# An antibody Fv against a Brevundimonas DUF6894 protein

This site on the DUF6894 domain-containing protein from Brevundimonas poses a problem of mixed chemistry. Its strands present aromatic rings and backbone groups beside charged side chains, so a binder must cover nonpolar surface while satisfying the polar groups it takes out of water. All structures and outcomes here are computed predictions, and none comes from an experiment.

Target sequence: MTCGTAYHPLYRFALFGHHSAFCAEIAAATDDDAYREALRFMGELLKEGDTGRDDGFSYRVTVTAIDGRRICDITSCGANHASRD

Starting Fv: VH: EVQLVESGPALVKPTQTLTLTCSFSGFSLSTSGVAISWIRQPPGKALEWLALIDGSDGGSYITYSSSLKTRLTISKDTSKSQVVLTMTNMDPVDTATYYCARVSFDEEDAFMSIDLWGRGTLVTVSS VL: QPVLTQPPSASGTPGQRVTISCSGSSSNNEIAVVSWYQQVPGTAPKLLIYGNNKRPSGVPDRFSGSKSATSASLAISGLQSEDEADYYCAAYLYSGGIQAVFGGGTKLTVL

This is the structural model for those sequences.
Amino acid sequence: MTCGTAYHPLYRFALFGHHSAFCAEIAAATDDDAYREALRFMGELLKEGDTGRDDGFSYRVTVTAIDGRRICDITSCGANHASRD
Amino acid sequence: EVQLVESGPALVKPTQTLTLTCSFSGFSLSTSGVAISWIRQPPGKALEWLALIDGSDGGSYITYSSSLKTRLTISKDTSKSQVVLTMTNMDPVDTATYYCARVSFDEEDAFMSIDLWGRGTLVTVSS
Amino acid sequence: QPVLTQPPSASGTPGQRVTISCSGSSSNNEIAVVSWYQQVPGTAPKLLIYGNNKRPSGVPDRFSGSKSATSASLAISGLQSEDEADYYCAAYLYSGGIQAVFGGGTKLTVL
């Protein structure tokens, strides 16, 4: 049971978007691994999420350790100002 | 009154595609932190989560059960206050009660929970 | 990926205190923040506890929740016959996307 012997602490992900809000927990070996998972999640949001709105988008992903330490705070925003009639 | 109501066929033949509709009232899906989820329960067995779609205007965060994702599609129609789940290639093992449920995000304490469940609709898959 | 494990059954007599556990895939893994659902046979589930230990309005205070590092527990004190139901823990976890996970459920019998 080799993967059951490795301890991975839990971190809390929270997503606060202009139009989305979620939270979940992730097991990660280190604070840096949790941060990198948050970066990957932000990348997925930018590729797959609601970024085409004419009033713009914003995402904020925070990661907190179970002991309350803030690990990271990642933000993105943008706006599509192209117009057509 | 706040409610969710599932609708769809009671009987589906193997290999057919199931389409279920969740009609909701008394709350807005466009509020940040509110989502709709589908959960199923085979007779006498445990609850199994299927999919989630949030209520963002314009576009949505969507996530599926990893074991079923190739068979599931979730979408919403905010003008009708509806969320639709489609599941392809139905098999007798997919016989279950299918629930639509509201998921709420508690911003103060940063957690999610399912705070409202529909009554469920039984779908039987029979050859 | 994490599986939430519950005992398949539990029992008690009226007036007793019963606990139902919820743990990760192994005893050395931290358990996520959980919610608990009560399902009376033939009905839809209902939210009983959220955020490990918080009760929604309308849920009696004899239901309580707690969490240690590796397990979560639902406690029912002053057990009553109407508490006979199935109980599920659930968590939201990230694994290539947000995933909801339910425990296998515990059937509580009031003797």

Numbering is sequential along each chain and follows no antibody scheme. Heavy-chain and light-chain residues belong to the binder.

## The strand face and the light-chain loops

The first mutant swaps heavy-chain Leu52 to Ile, Tyr61 to Lys and Phe105 to His, plus light-chain Tyr94 to Pro, and ranks far worse than the start. All three original heavy-chain residues touch target Phe22. Light-chain Tyr94 lies against target Phe13, Ile26 and Phe41 and pairs its backbone with that of Glu25. The mutant cannot be placed reliably. Lost aromatic surface and proline's missing backbone NH are plausible causes, but the swaps cannot be separated.

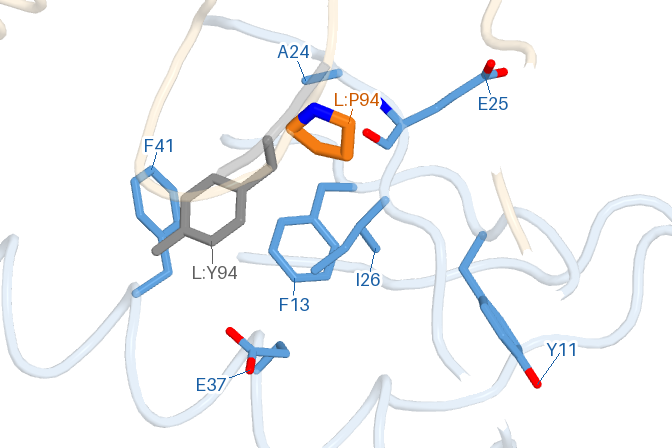
Light-chain Tyr94 (gray) to Pro (orange) is overlaid on the earlier pose, with target residues including Phe13, Glu25, Ile26 and Phe41 in blue. Each close-up shows one of several predicted models, with close polar atoms joined by dashes; the text counts only contacts that most of the models share.

Swapping heavy-chain Ser32 to Met with light-chain Ser26 to Asn, Ala32 to Glu and Tyr92 to Leu underperforms badly in silico. The serines originally make little or no contact, while light-chain Ala32 meets target Glu25 and light-chain Tyr92 covers target Ala24. No dependable complex emerges. The new glutamate may repel Glu25, and losing the ring may add to the cost.

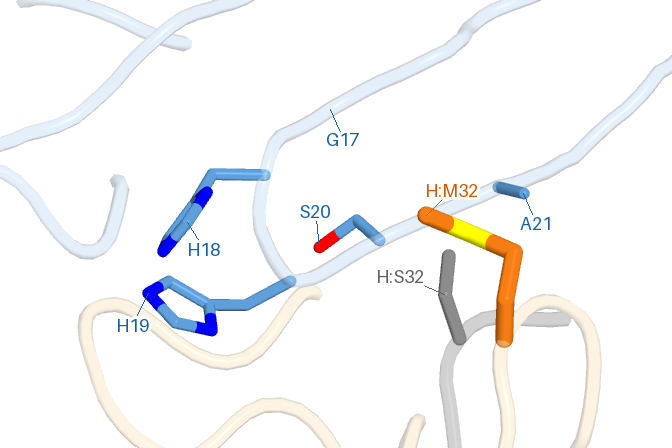
Heavy-chain Ser32 to Met is overlaid on the earlier pose beside target Gly17 through Ala21.

A mutant with light-chain Glu30 to Arg, Ile31 to Val, Tyr92 to Phe and Ile98 to Leu ranks better than the start. In CDR-L1, Arg30 keeps a hydrogen bond to target Tyr7 but gives up glutamate's contacts with Leu10, and position 31 stays marginal. In CDR-L3, Phe92 preserves tyrosine's contacts, while Leu98 holds target Phe22 and leaves Ala24. Heavy-chain Asp57 gains a salt bridge to target Arg53, although some CDR-H2 packing against target Phe22 and Leu45 disappears. These exchanges do not clearly explain the gain. All four swaps carry forward in the best design so far.

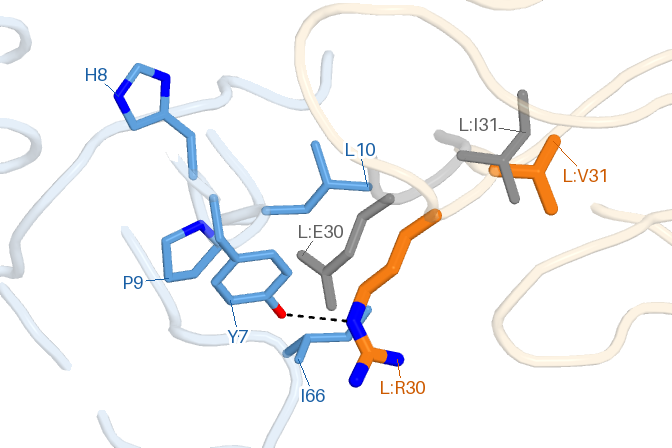
Light-chain Glu30 to Arg and Ile31 to Val appear near target Tyr7, His8 and Leu10.

## The heavy-chain loops around target Ser20 to Cys23

Heavy-chain Thr31 to Ala, Asp54 to Trp, Gly58 to Asp and Phe111 to Trp together rank far worse. Beforehand, Asp54 hydrogen-bonds to target Ser20 and Phe111 rests on target Arg12, while Thr31 and Gly58 only graze target His19 and Asp50, respectively. The mutant's placement is uncertain. Tryptophan may crowd Ser20, or the new aspartate may repel Asp50.

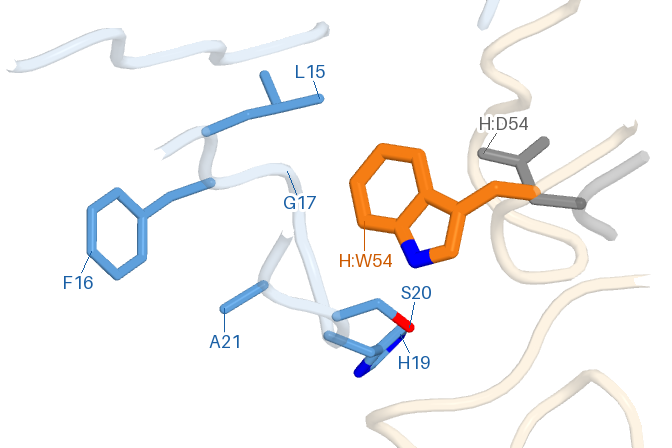
Heavy-chain Asp54 to Trp is shown with target residues including His19, Ser20 and Ala21.

On its own, heavy-chain Met112 to Glu underperforms by a wide margin in silico. This CDR-H3 methionine lies against target Phe22 and Cys23, and the mutant has no trustworthy pose. Glutamate has similar reach, but burying its charge against these nonpolar residues probably costs too much hydration.

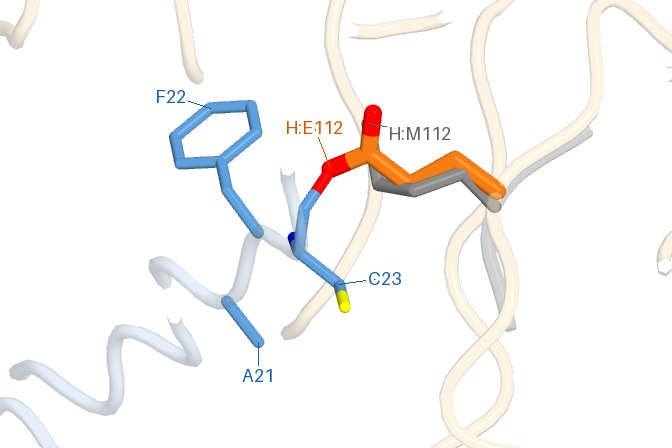
Heavy-chain Met112 to Glu is drawn beside target Ala21, Phe22 and Cys23.

With heavy-chain Gly33 to Val, in CDR-H1, the design ranks worse. Glycine scarcely reaches target Ala21, whereas valine presses against both Ser20 and Ala21. The earlier CDR-H2 contacts with target Phe22 and Leu45 return, but heavy-chain Asp54, Ser56 and Glu107 lose their packing against target Ser20, His19 and Phe16, respectively. The branched side chain seems to gain contact by displacing its neighbours.

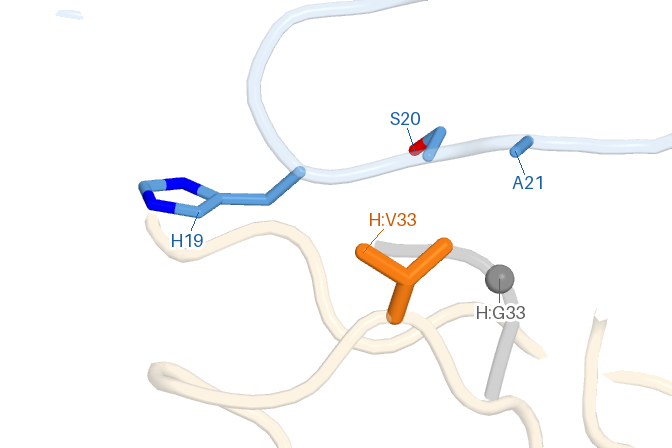
Heavy-chain Gly33 to Val is shown with target His19, Ser20 and Ala21.

## CDR-L3 and CDR-H3 over the strands

Light-chain Phe92 to Gln ranks far below the best design so far. Phenylalanine covers target Ala24 and shares a backbone hydrogen bond with Glu25, while the glutamine mutant cannot be positioned with confidence. Glutamine could in principle make the same backbone bond, so the likely loss is the ring's nonpolar surface.

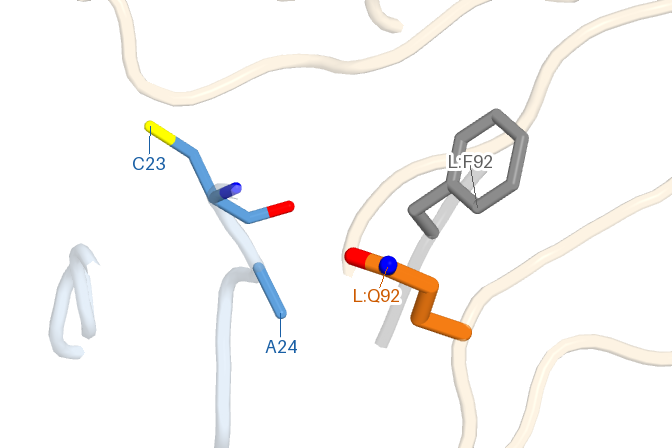
Light-chain Phe92 to Gln appears next to target Cys23 and Ala24.

The single swap of heavy-chain Phe105 to His strongly underperforms in silico. The original CDR-H3 ring sits among target Phe16, Ala21, Phe22 and Cys23. Histidine yields no reliable complex, suggesting that a smaller, more polar ring suits this hydrophobic patch poorly. It may therefore have contributed to the first mutant's result too.

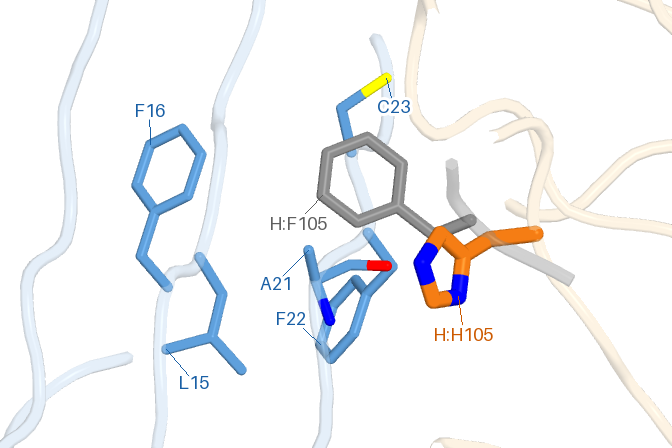
Heavy-chain Phe105 to His is drawn among target Leu15, Phe16, Ala21, Phe22 and Cys23.

When the swap is light-chain Phe92 to Leu, the mutant ranks far worse. The ring over target Ala24 is gone, and the new contacts cannot be assigned reliably. Since nonpolar leucine and polar glutamine both fare poorly, hydrophobicity alone appears insufficient. The ring's size and flat shape probably matter, perhaps also supporting the loop where it pairs with target Glu25.

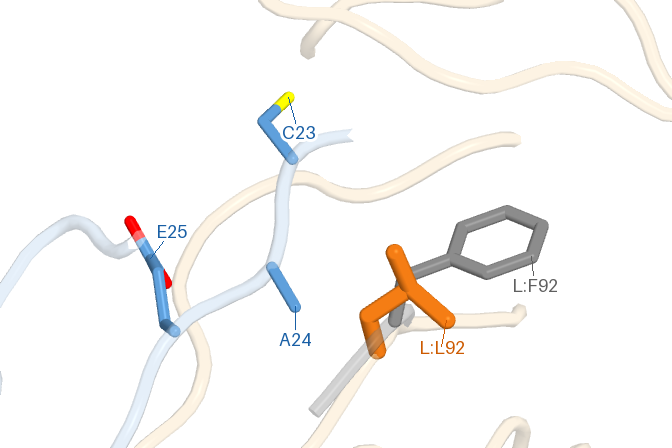
Light-chain Phe92 to Leu is superimposed on the earlier pose by target Cys23, Ala24 and Glu25.

Combining heavy-chain Asp57 to Asn with light-chain Ser27 to Gly, Tyr94 to Lys and Gly96 to Leu underperforms severely in silico. Asparagine removes the charge that pairs with target Arg53. Lysine replaces a ring that touches target Phe13, Ile26 and Phe41 and hydrogen-bonds to Glu37. Ser27 and Gly96 make only glancing contact to begin with. Losing Tyr94 is a reasonable suspect, but the mutant has no credible pose and that swap is never isolated.

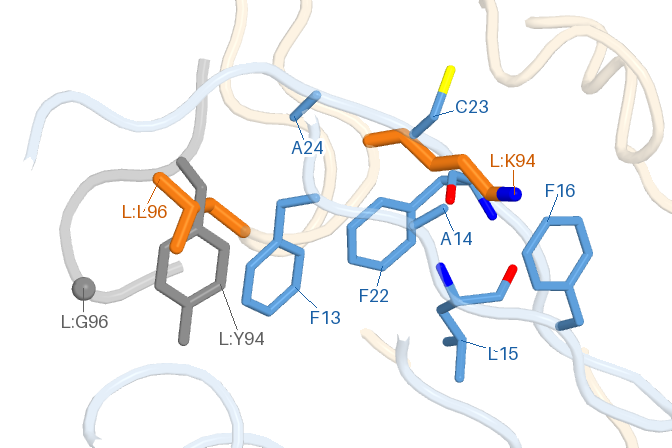
Light-chain Tyr94 to Lys and Gly96 to Leu are overlaid on the earlier pose, with target residues including Phe13, Phe22 and Ala24.

## CDR-L1 at target Glu25 and CDR-H2 at target Asp50

Light-chain Ala32 to Pro outperforms the best design so far in silico. Alanine touches target Glu25, and proline keeps that contact while also reaching Leu10. Light-chain Arg30 loses its hydrogen bond to target Tyr7, apparently an affordable price. Proline adds compact nonpolar surface and restricts the backbone, which may hold CDR-L1 in a suitable shape. This swap carries forward.

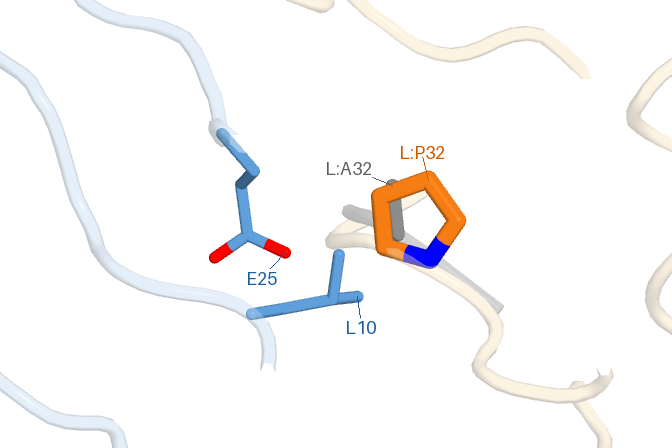
Light-chain Ala32 to Pro is shown with target Leu10 and Glu25.

Heavy-chain Gly58 to Thr ranks about level with the proline-bearing design. Glycine has no consistent target contact, while threonine hydrogen-bonds to target Asp50 and Arg53. These charged loop residues are probably well hydrated already, so the new bonds may merely replace bonds to water. The swap is not kept.

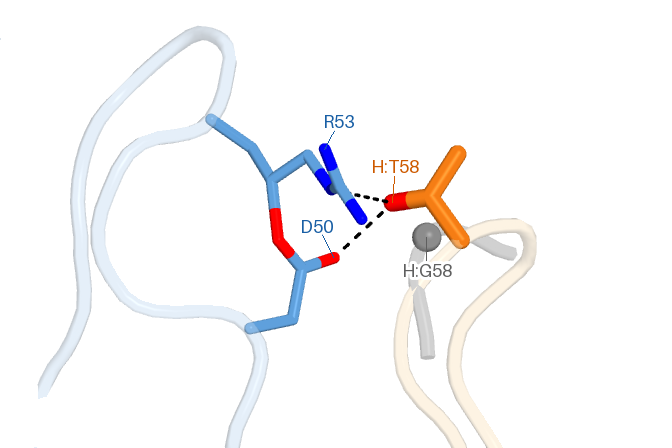
Heavy-chain Gly58 to Thr appears beside target Asp50 and Arg53.

A mutant joining heavy-chain Gly33 to Ser, Asp54 to Gly and Ser56 to Arg with light-chain Phe92 to Tyr ranks far worse. It removes the aspartate that bonds to target Ser20 and puts a long cation where Ser56 touches target His19 and bonds to Asp50. It also adds a side chain near target Ala21, and its pose is unresolved. Tyr92 makes the same contacts in the starting design as Phe92 does here, so the heavy-chain swaps seem the likelier cause.

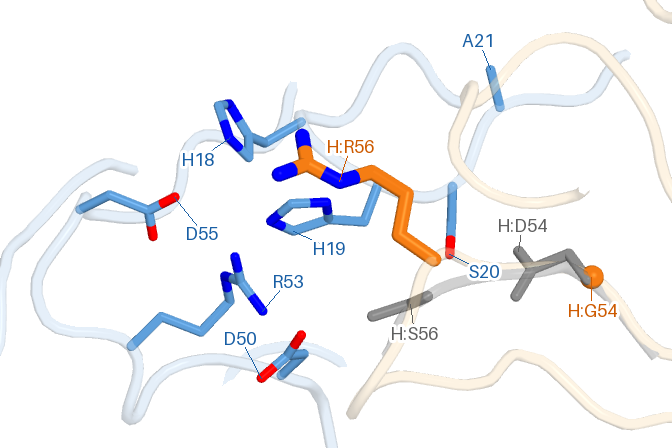
Heavy-chain Ser56 to Arg and Asp54 to Gly are laid over the earlier pose near target His19, Ser20, Asp50 and Arg53.

Swapping light-chain Val33 to Arg underperforms in silico. Valine rests against target Glu25 and bonds to it through its own backbone. Arginine keeps both interactions and adds a salt bridge, but also brings its positive charge close to target Arg12. Heavy-chain Ala110 loses its backbone bond to that arginine, and heavy-chain Ser32 and Glu107 lose contacts with target Gly17 and Phe16. Repulsion and these disturbances plausibly outweigh the new ion pair.

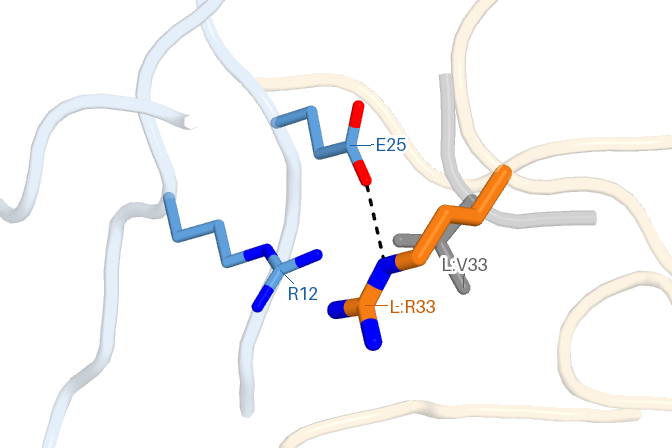
Light-chain Val33 to Arg is drawn with target Arg12 and Glu25.

## The target backbone from Ala21 to Cys23

Heavy-chain Ala35 to Gln leaves the ranking essentially unchanged. Alanine makes no lasting contact, whereas the longer glutamine hydrogen-bonds to the backbone of target Ala21. That bond may only repay the cost of dehydrating and ordering a flexible amide. Alanine stays.

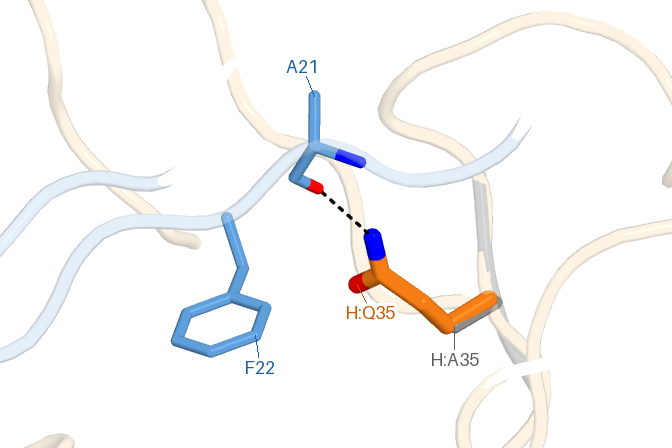
Heavy-chain Ala35 to Gln is shown near target Ala21 and Phe22.

Heavy-chain Met112 to Glu, now in the design carrying light-chain Pro32, again ranks far worse. This time the contacts can be read: glutamate touches target Phe22 and Cys23 as methionine does, and adds a hydrogen bond to the Cys23 backbone. Meanwhile, heavy-chain Ser32 loses its bond to target Gly17, and light-chain Val33 loses its bond to target Glu25. Both results for this swap fit a penalty for burying charge, which the added bond does not appear to offset.

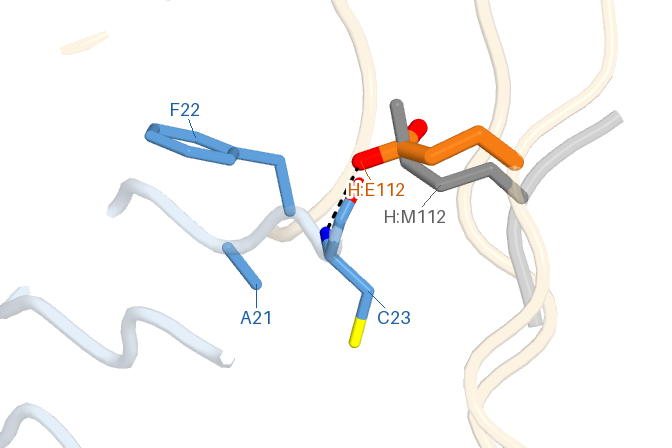
Heavy-chain Met112 to Glu appears against target Ala21, Phe22 and Cys23.

## The whole interface

The best design overall carries light-chain Glu30 to Arg, Ile31 to Val, Ala32 to Pro, Tyr92 to Phe and Ile98 to Leu, with the heavy chain unchanged. It ranks far better than the start, and its interface is predicted with moderate confidence.

Final Fv: VH: EVQLVESGPALVKPTQTLTLTCSFSGFSLSTSGVAISWIRQPPGKALEWLALIDGSDGGSYITYSSSLKTRLTISKDTSKSQVVLTMTNMDPVDTATYYCARVSFDEEDAFMSIDLWGRGTLVTVSS VL: QPVLTQPPSASGTPGQRVTISCSGSSSNNRVPVVSWYQQVPGTAPKLLIYGNNKRPSGVPDRFSGSKSATSASLAISGLQSEDEADYYCAAFLYSGGLQAVFGGGTKLTVL

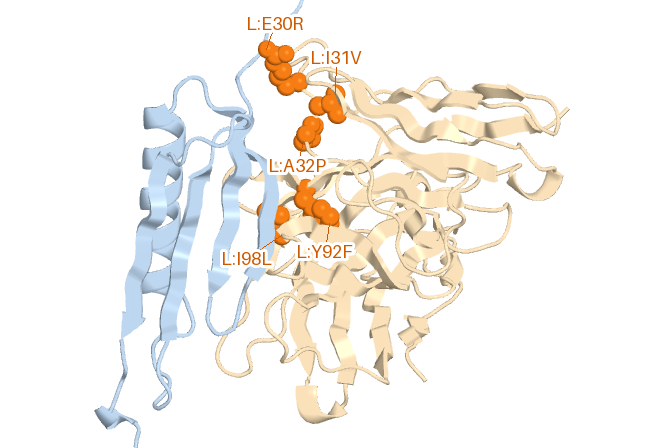
The final complex shows the target in pale blue and the binder in pale orange, with side chains that differ from the start as orange spheres.

The predictions favor nonpolar cover for the target's strands: heavy-chain Phe105 and Met112 over target Phe22 and Cys23, and an aromatic ring at light-chain position 92 over target Ala24. Single swaps support each of these. Heavy-chain Tyr61 and light-chain Tyr94 extend the cover to target Phe41, although their importance is inferred only from contacts and combined swaps.

Around target Glu25, the favored arrangement keeps backbone hydrogen bonds from light-chain Val33, Phe92 and Tyr94, with a compact proline at light-chain position 32 reaching target Leu10. Near target His19 to Ala21, it keeps heavy-chain Gly33 and, less certainly, the short polar side chains of Asp54 and Ser56.

The predictions disfavor charge or added polarity in place of the central nonpolar residues, a branched side chain at heavy-chain position 33, and a cation beside target Arg12. Extra hydrogen bonds from heavy-chain positions 35 and 58 bring no evident gain, so the computed preference is for preserving the close nonpolar fit and backbone pairing ahead of adding polar contacts.